The target is the multidrug resistance operon repressor from Actinomycetota.

Target sequence: MAIAPRQNLDSEFDTPQASPGFLLWYTTNRWQASQRAALRPFGLTHVQFVALASLVWLKNKRVINQRDLASFASIDPMMTSQVLRSLEAKNLIVRSQDPLDKRAWLLSATEAGTELANQAIVAVERCDEEFFSRLIDVEAFVEQLKALSAIEEA

Starting minibinder sequence: HRPPTPAEAEREFDYLQQYLGAFVQELRDEADLDLYEGKGRGPAEIEADFERRAAEARRGFAELYQRFLQ

Predicted starting complex, target first:
């Protein structure tokens, strides 16, 4: 006697739209697609934009090495290294040796990198404004996201 | 230097696998930018370059994991 396979997904939710996990996954994919489209005219991936913008943001606040950037932007170390090589190849950043630690590299945006980041952030923020315009209470949404992010850190 | 415990090895493998997925997605996004611009390389060359880089990333992940185990 052959074992009959299941015909339906055995979920506690009646539809995917009732599942918070599915909605988060679906919405994140849509948001990322809209960000990629907004950044395409600037020749940046979304991760490249985040890294570049973070570096520009931090420029006058403290000395920035690769580890600091990865931590600030919440980008894993392997991704950070790849993204920095891509940005350097595009002449958007430069690396220099830390005079206080010869094994460390300091990062800075070039003039072109700073200008590109400032142009791209306008498109990114417009994209975000449009994407989140459907929410009735954006502040409540942000507070719930902060709650979820703290759980991730534990 | 001592070798990691089985639990440490499992956690490191899961960590590296998660970041490998994100790394390959970044390579895909760069290839998509190149396809969008339509300058220089043709689509087949761009796709072949992506596949080569993704394979290299997978080998690098495996090498990192093996060094962790030693």

All structures and changes in binding described here are computed predictions, not measurements.

## Candidate 1: F61Y

F61, on the binder's second helix, makes no lasting contact with the target. Once F61Y is introduced, the predicted interaction strengthens. Y61 hydrogen-bonds to target D76 and lies against M78, while binder F23 and E26 gain contacts with target M79 and V47, respectively. The added hydroxyl probably anchors the ring to the aspartate. This candidate becomes the reference, the best design so far, on which the next substitution is made.

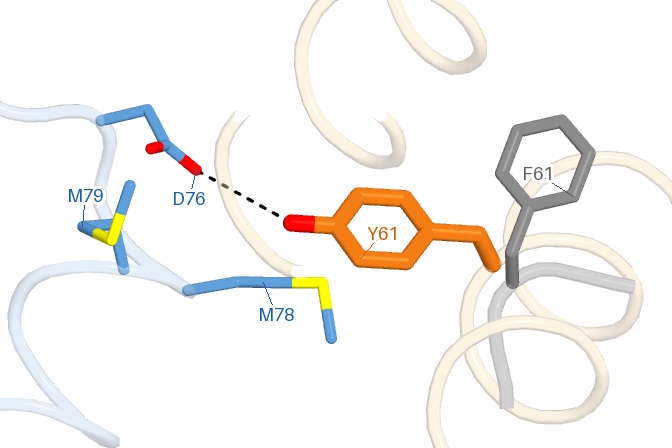
F61Y beside target D76, M78 and M79, with the old side chain gray, the new one orange and target residues blue. Each close-up shows one of several predicted models, with close polar atoms joined by dashes; the text follows the consensus of the predictions, so the two can differ.

## Candidate 2: Q25F

Q25, on the binder's first helix, only grazes target R36. Q25F is predicted to make the binder less potent than the reference. F25 does rest against R36, so the contacts do not explain the loss. Q25 stays.

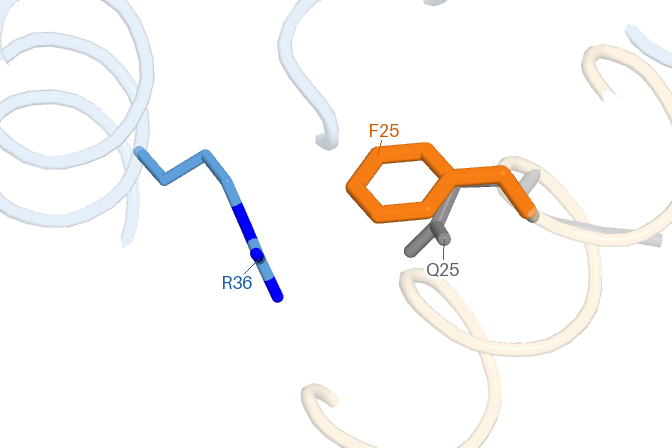
Q25F beside target R36.

## Candidate 3: E30H

Binder E30, on the first helix, hydrogen-bonds to target Q48, Q82 and S86. Once E30H is in the sequence, expected affinity is far lower. No reliable bound arrangement emerges. Histidine, shorter and usually neutral, probably cannot replace a carboxylate that accepts hydrogen bonds from several directions.

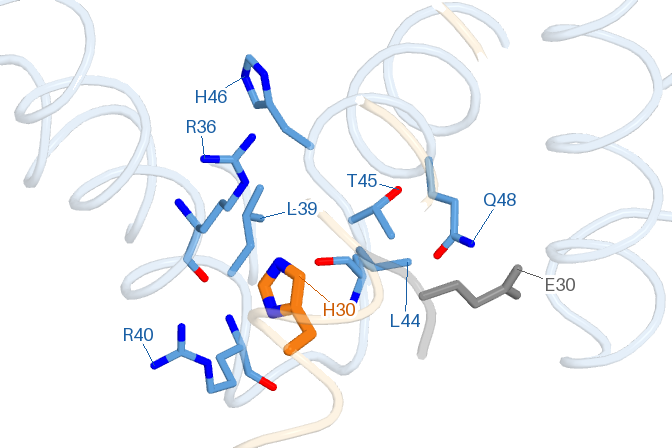
E30H overlaid on the reference pose, near target residues including T45, H46 and Q48.

## Candidate 4: E26L

Binder E26, a helical turn before E30, hydrogen-bonds to target T45 and nestles among T45, V47, M79 and V83. As a variant of the reference, E26L is a far weaker binder in the prediction. Its placement is uncertain. Leucine might seem suited to these largely nonpolar neighbors, but its side chain cannot hydrogen-bond, a likely source of the penalty.

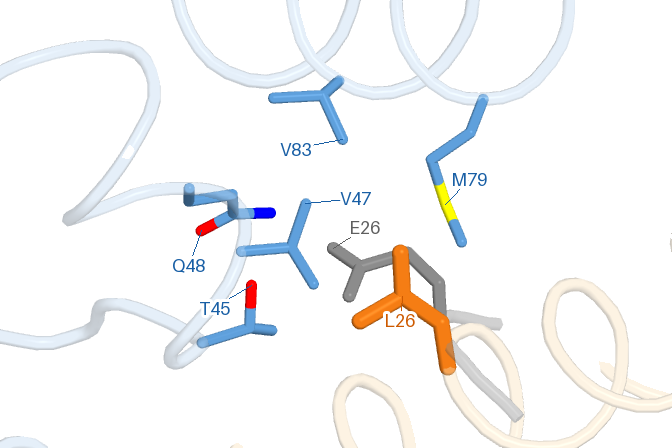
E26L among target T45, V47, Q48, M79 and V83.

## Candidate 5: D14L

D14, early in the binder's first helix, has no persistent partner on the target. Following D14L, the target is expected to be bound about as well as by the reference. L14 finds no partner either, which presumably explains why removing the charge matters little. The substitution is not kept.

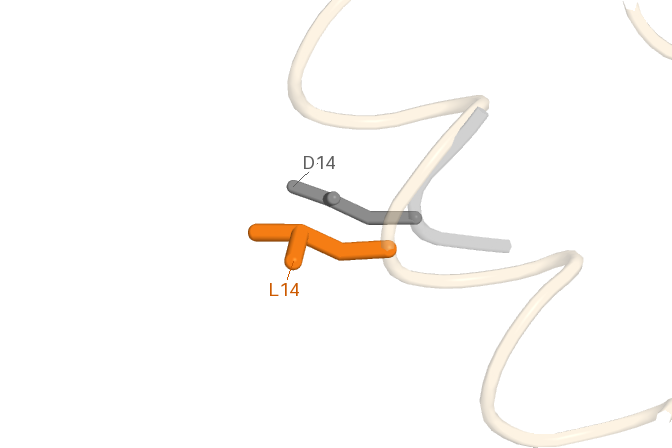
D14L, with no target residue close enough to draw.

## Candidate 6: Y19A

Binder Y19, on the first helix, leans against target D76. As a result of Y19A, predicted affinity is gained. A19 still touches D76, so the contacts alone give no explanation. Possibly the small methyl group leaves more room around the aspartate, which binder Y61 also engages. The reference is now Y19A/F61Y.

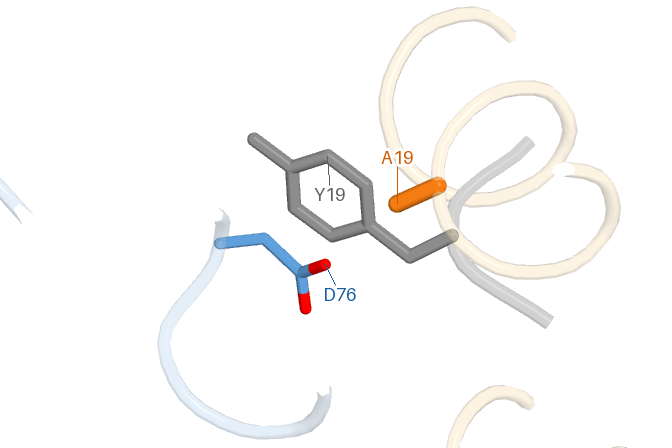
Y19A beside target D76.

## Candidate 7: E26Y

Binder E26 still hydrogen-bonds to target T45 and contacts V47, M79 and V83. With E26Y introduced, the modelled interaction weakens greatly, and the binder cannot be placed with confidence. Tyrosine can form hydrogen bonds, but its bulky, neutral ring probably reproduces neither the fit nor the charge of glutamate.

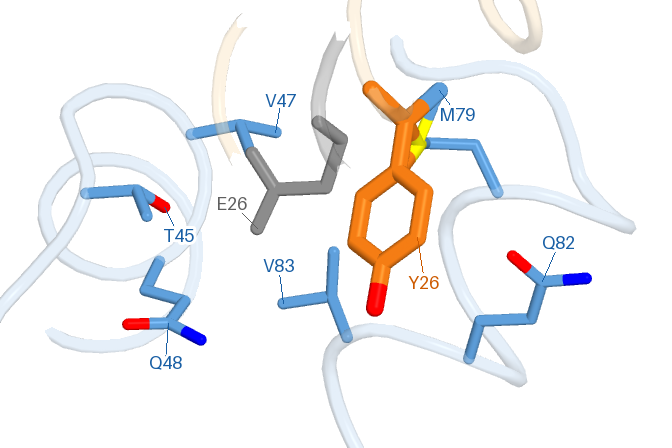
E26Y among target T45, V47, Q48, M79, Q82 and V83.

## Candidate 8: L33W

Binder L33, late in the first helix, sits against target R40 and the loop residues G43, L44 and T45. L33W is expected to render the binder far less potent than the reference. No trustworthy model of the complex results. A reasonable inference is that leucine fits this loop closely and the much larger indole cannot be accommodated.

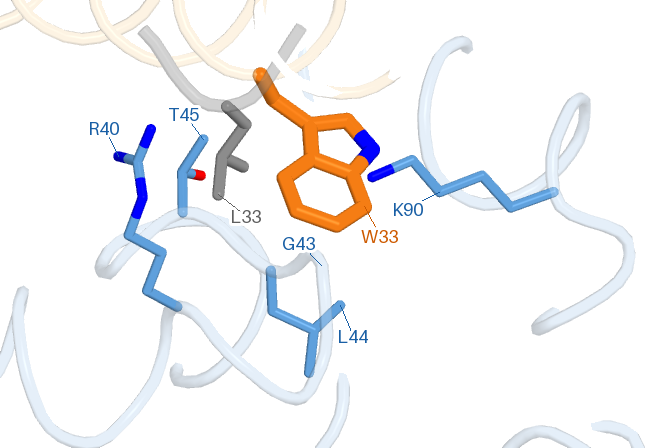
L33W near target R40, G43, L44, T45 and K90.

## Candidate 9: F23Q

Binder F23, midway along the first helix, contacts target M78, M79 and Q82. With F23Q in the sequence, computed affinity is lower. Q23 touches and hydrogen-bonds to Q82 but leaves both methionines. Binder A19 also loses target D76, and binder E30 loses its bond to Q82. The new hydrogen bond apparently does not repay the loss of aromatic packing against methionine, and F23 stays.

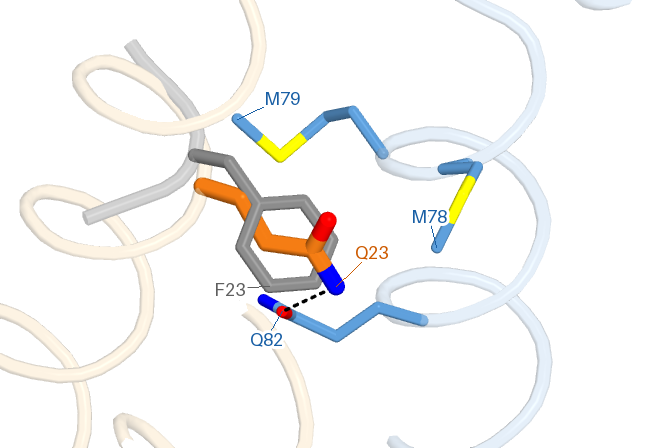
F23Q beside target M78, M79 and Q82.

## Candidate 10: L64R

Binder L64, on the second helix, touches target M78. The L64R variant is predicted to be a stronger binder than the reference. R64 keeps the M78 contact and adds a salt bridge to target D76. That aspartate also gains a hydrogen bond from binder Y15 and packing from binder Y61. Arginine probably suits this spot because its aliphatic stem stands in for leucine while its positive tip reaches the acid. The reference becomes Y19A/F61Y/L64R.

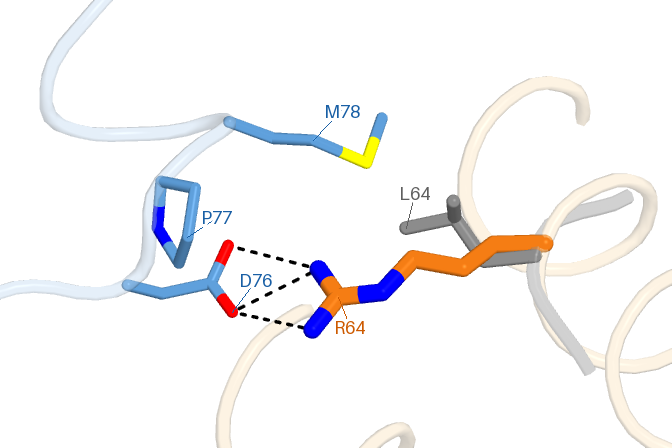
L64R beside target D76, P77 and M78.

## Candidate 11: A22P

Binder A22, within the first helix, just brushes target M79. Following A22P, the target is predicted to be bound less well than by the reference. P22 makes the same marginal contact, so the cause probably lies in the backbone: proline lacks an amide hydrogen and tends to distort helices.

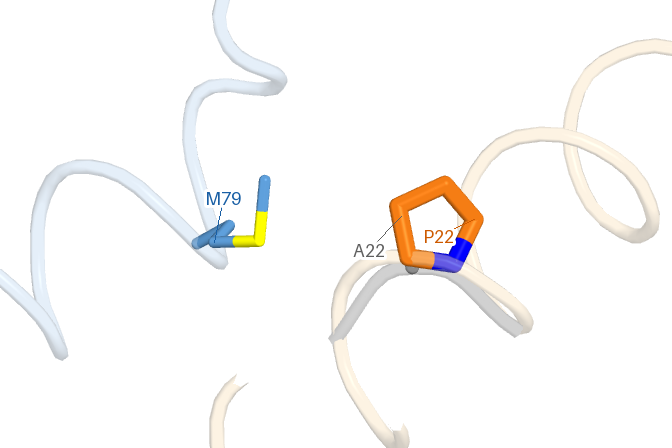
A22P beside target M79.

## Candidate 12: E30K

In the current reference, binder E30 hydrogen-bonds to target Q48 and S86. As a result of E30K, much predicted affinity is lost. K30 merely skims target T45, Q48 and S86, and both bonds disappear. Lysine reverses the charge and cannot accept hydrogen bonds. Together with E30H, this suggests that the site prefers a carboxylate.

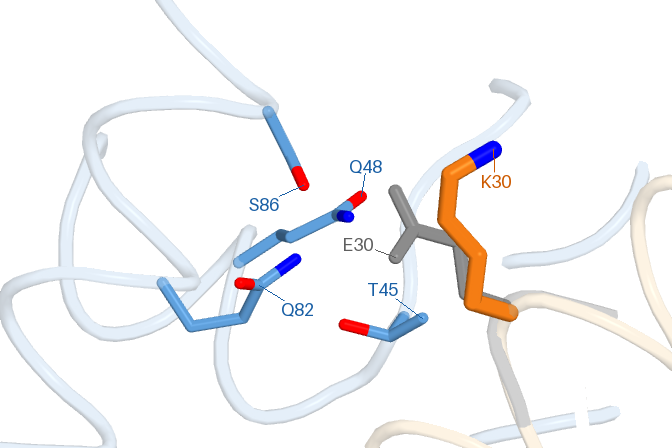
E30K near target T45, Q48, Q82 and S86.

## Candidate 13: R53K

Binder R53, on the second helix, makes glancing contact with target Q82 and S86. Once R53K is introduced, the computed interaction persists essentially unaltered. K53 lightly touches Q82 alone. Exchanging one positive residue for another probably matters little at the edge of the interface. The reference keeps R53.

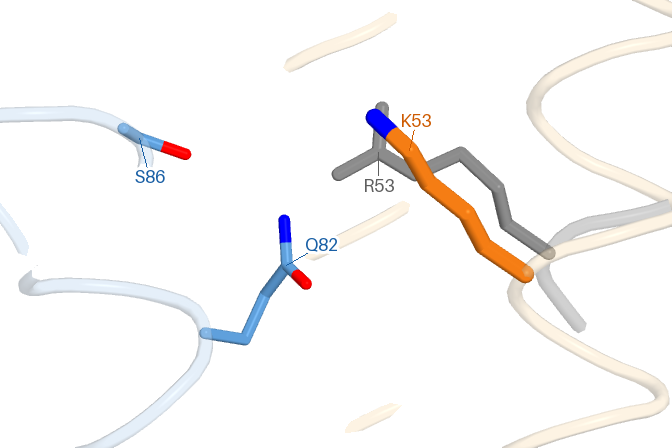
R53K near target Q82 and S86.

## Candidate 14: R64E

Binder R64 forms a salt bridge with target D76 and rests on M78. R64E is predicted to leave the binder less potent than the reference. E64 retains the M78 contact, but the salt bridge goes, as does the bond from binder Y15 to D76. Leucine, arginine and glutamate all reach the methionine, so arginine's advantage likely comes from its charged tip.

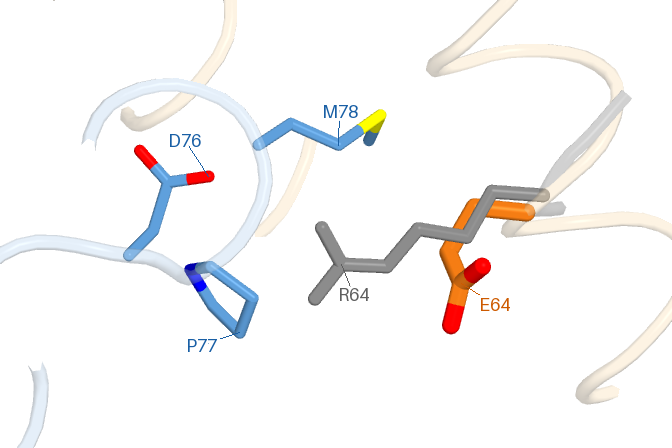
R64E beside target D76, P77 and M78.

## Candidate 15: E26M

Binder E26 combines its hydrogen bond to target T45 with packing against T45, V47, M79 and V83. Once E26M is in place, expected affinity is far lower. M26 contacts target V47, M79 and Q82 but gives up T45 and V83, and binder L33 also loses T45. Even a flexible chain of similar size fares poorly, as leucine and tyrosine do, which points to the carboxylate as the important feature.

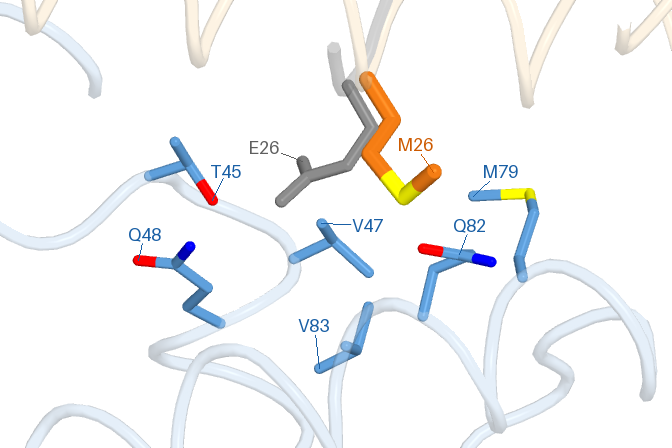
E26M among target T45, V47, Q48, M79, Q82 and V83.

## Candidate 16: Q17E

Binder Q17, on the first helix, does not consistently touch the target. Following Q17E, modelled binding is about as good as that of the reference. E17 is likewise unengaged, so its charge probably sits too far away to matter. The substitution is not carried forward.

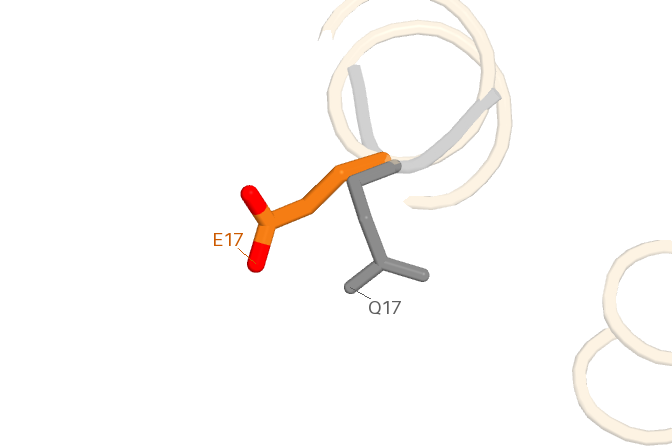
Q17E, with no target residue near enough to show.

## The resulting design

The best design overall is candidate 10, Y19A/F61Y/L64R. It is predicted to bind far better than the starting design, and its interface is modelled with confidence.

Final sequence: HRPPTPAEAEREFDYLQQALGAFVQELRDEADLDLYEGKGRGPAEIEADFERRAAEARRGYAERYQRFLQ

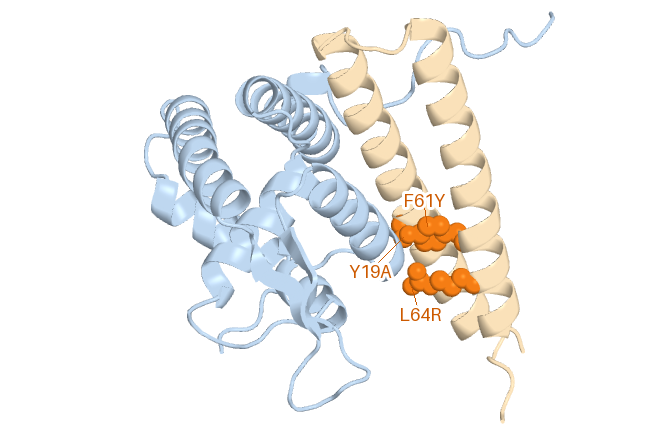
The whole final complex, with the target pale blue, the binder pale orange and the Y19A/F61Y/L64R side chains as orange spheres.

## What the target wants

On the binder's first helix, the predictions favor glutamate at 26, bonded to target T45, and at 30, bonded to target Q48 and S86. They also favor an aromatic F23 against target M78 and M79, and a medium-sized nonpolar L33 against the target's G43 to T45 loop. Binder D29 pairs with target R36, and binder L27 and Y36 touch target Q82 and R40, respectively, although no candidate tests these positions.

Around target D76, the predictions favor a small binder residue at 19, a hydrogen-bonding tyrosine at 61 and a long, positive side chain at 64, joined by binder Y15. Binder positions 14, 17 and 53 tolerate the substitutions tried. In the binder, the predictions argue against replacing E26 or E30, and against glutamine at 23, phenylalanine at 25, tryptophan at 33, a negative charge at 64 or a helix-distorting proline at 22.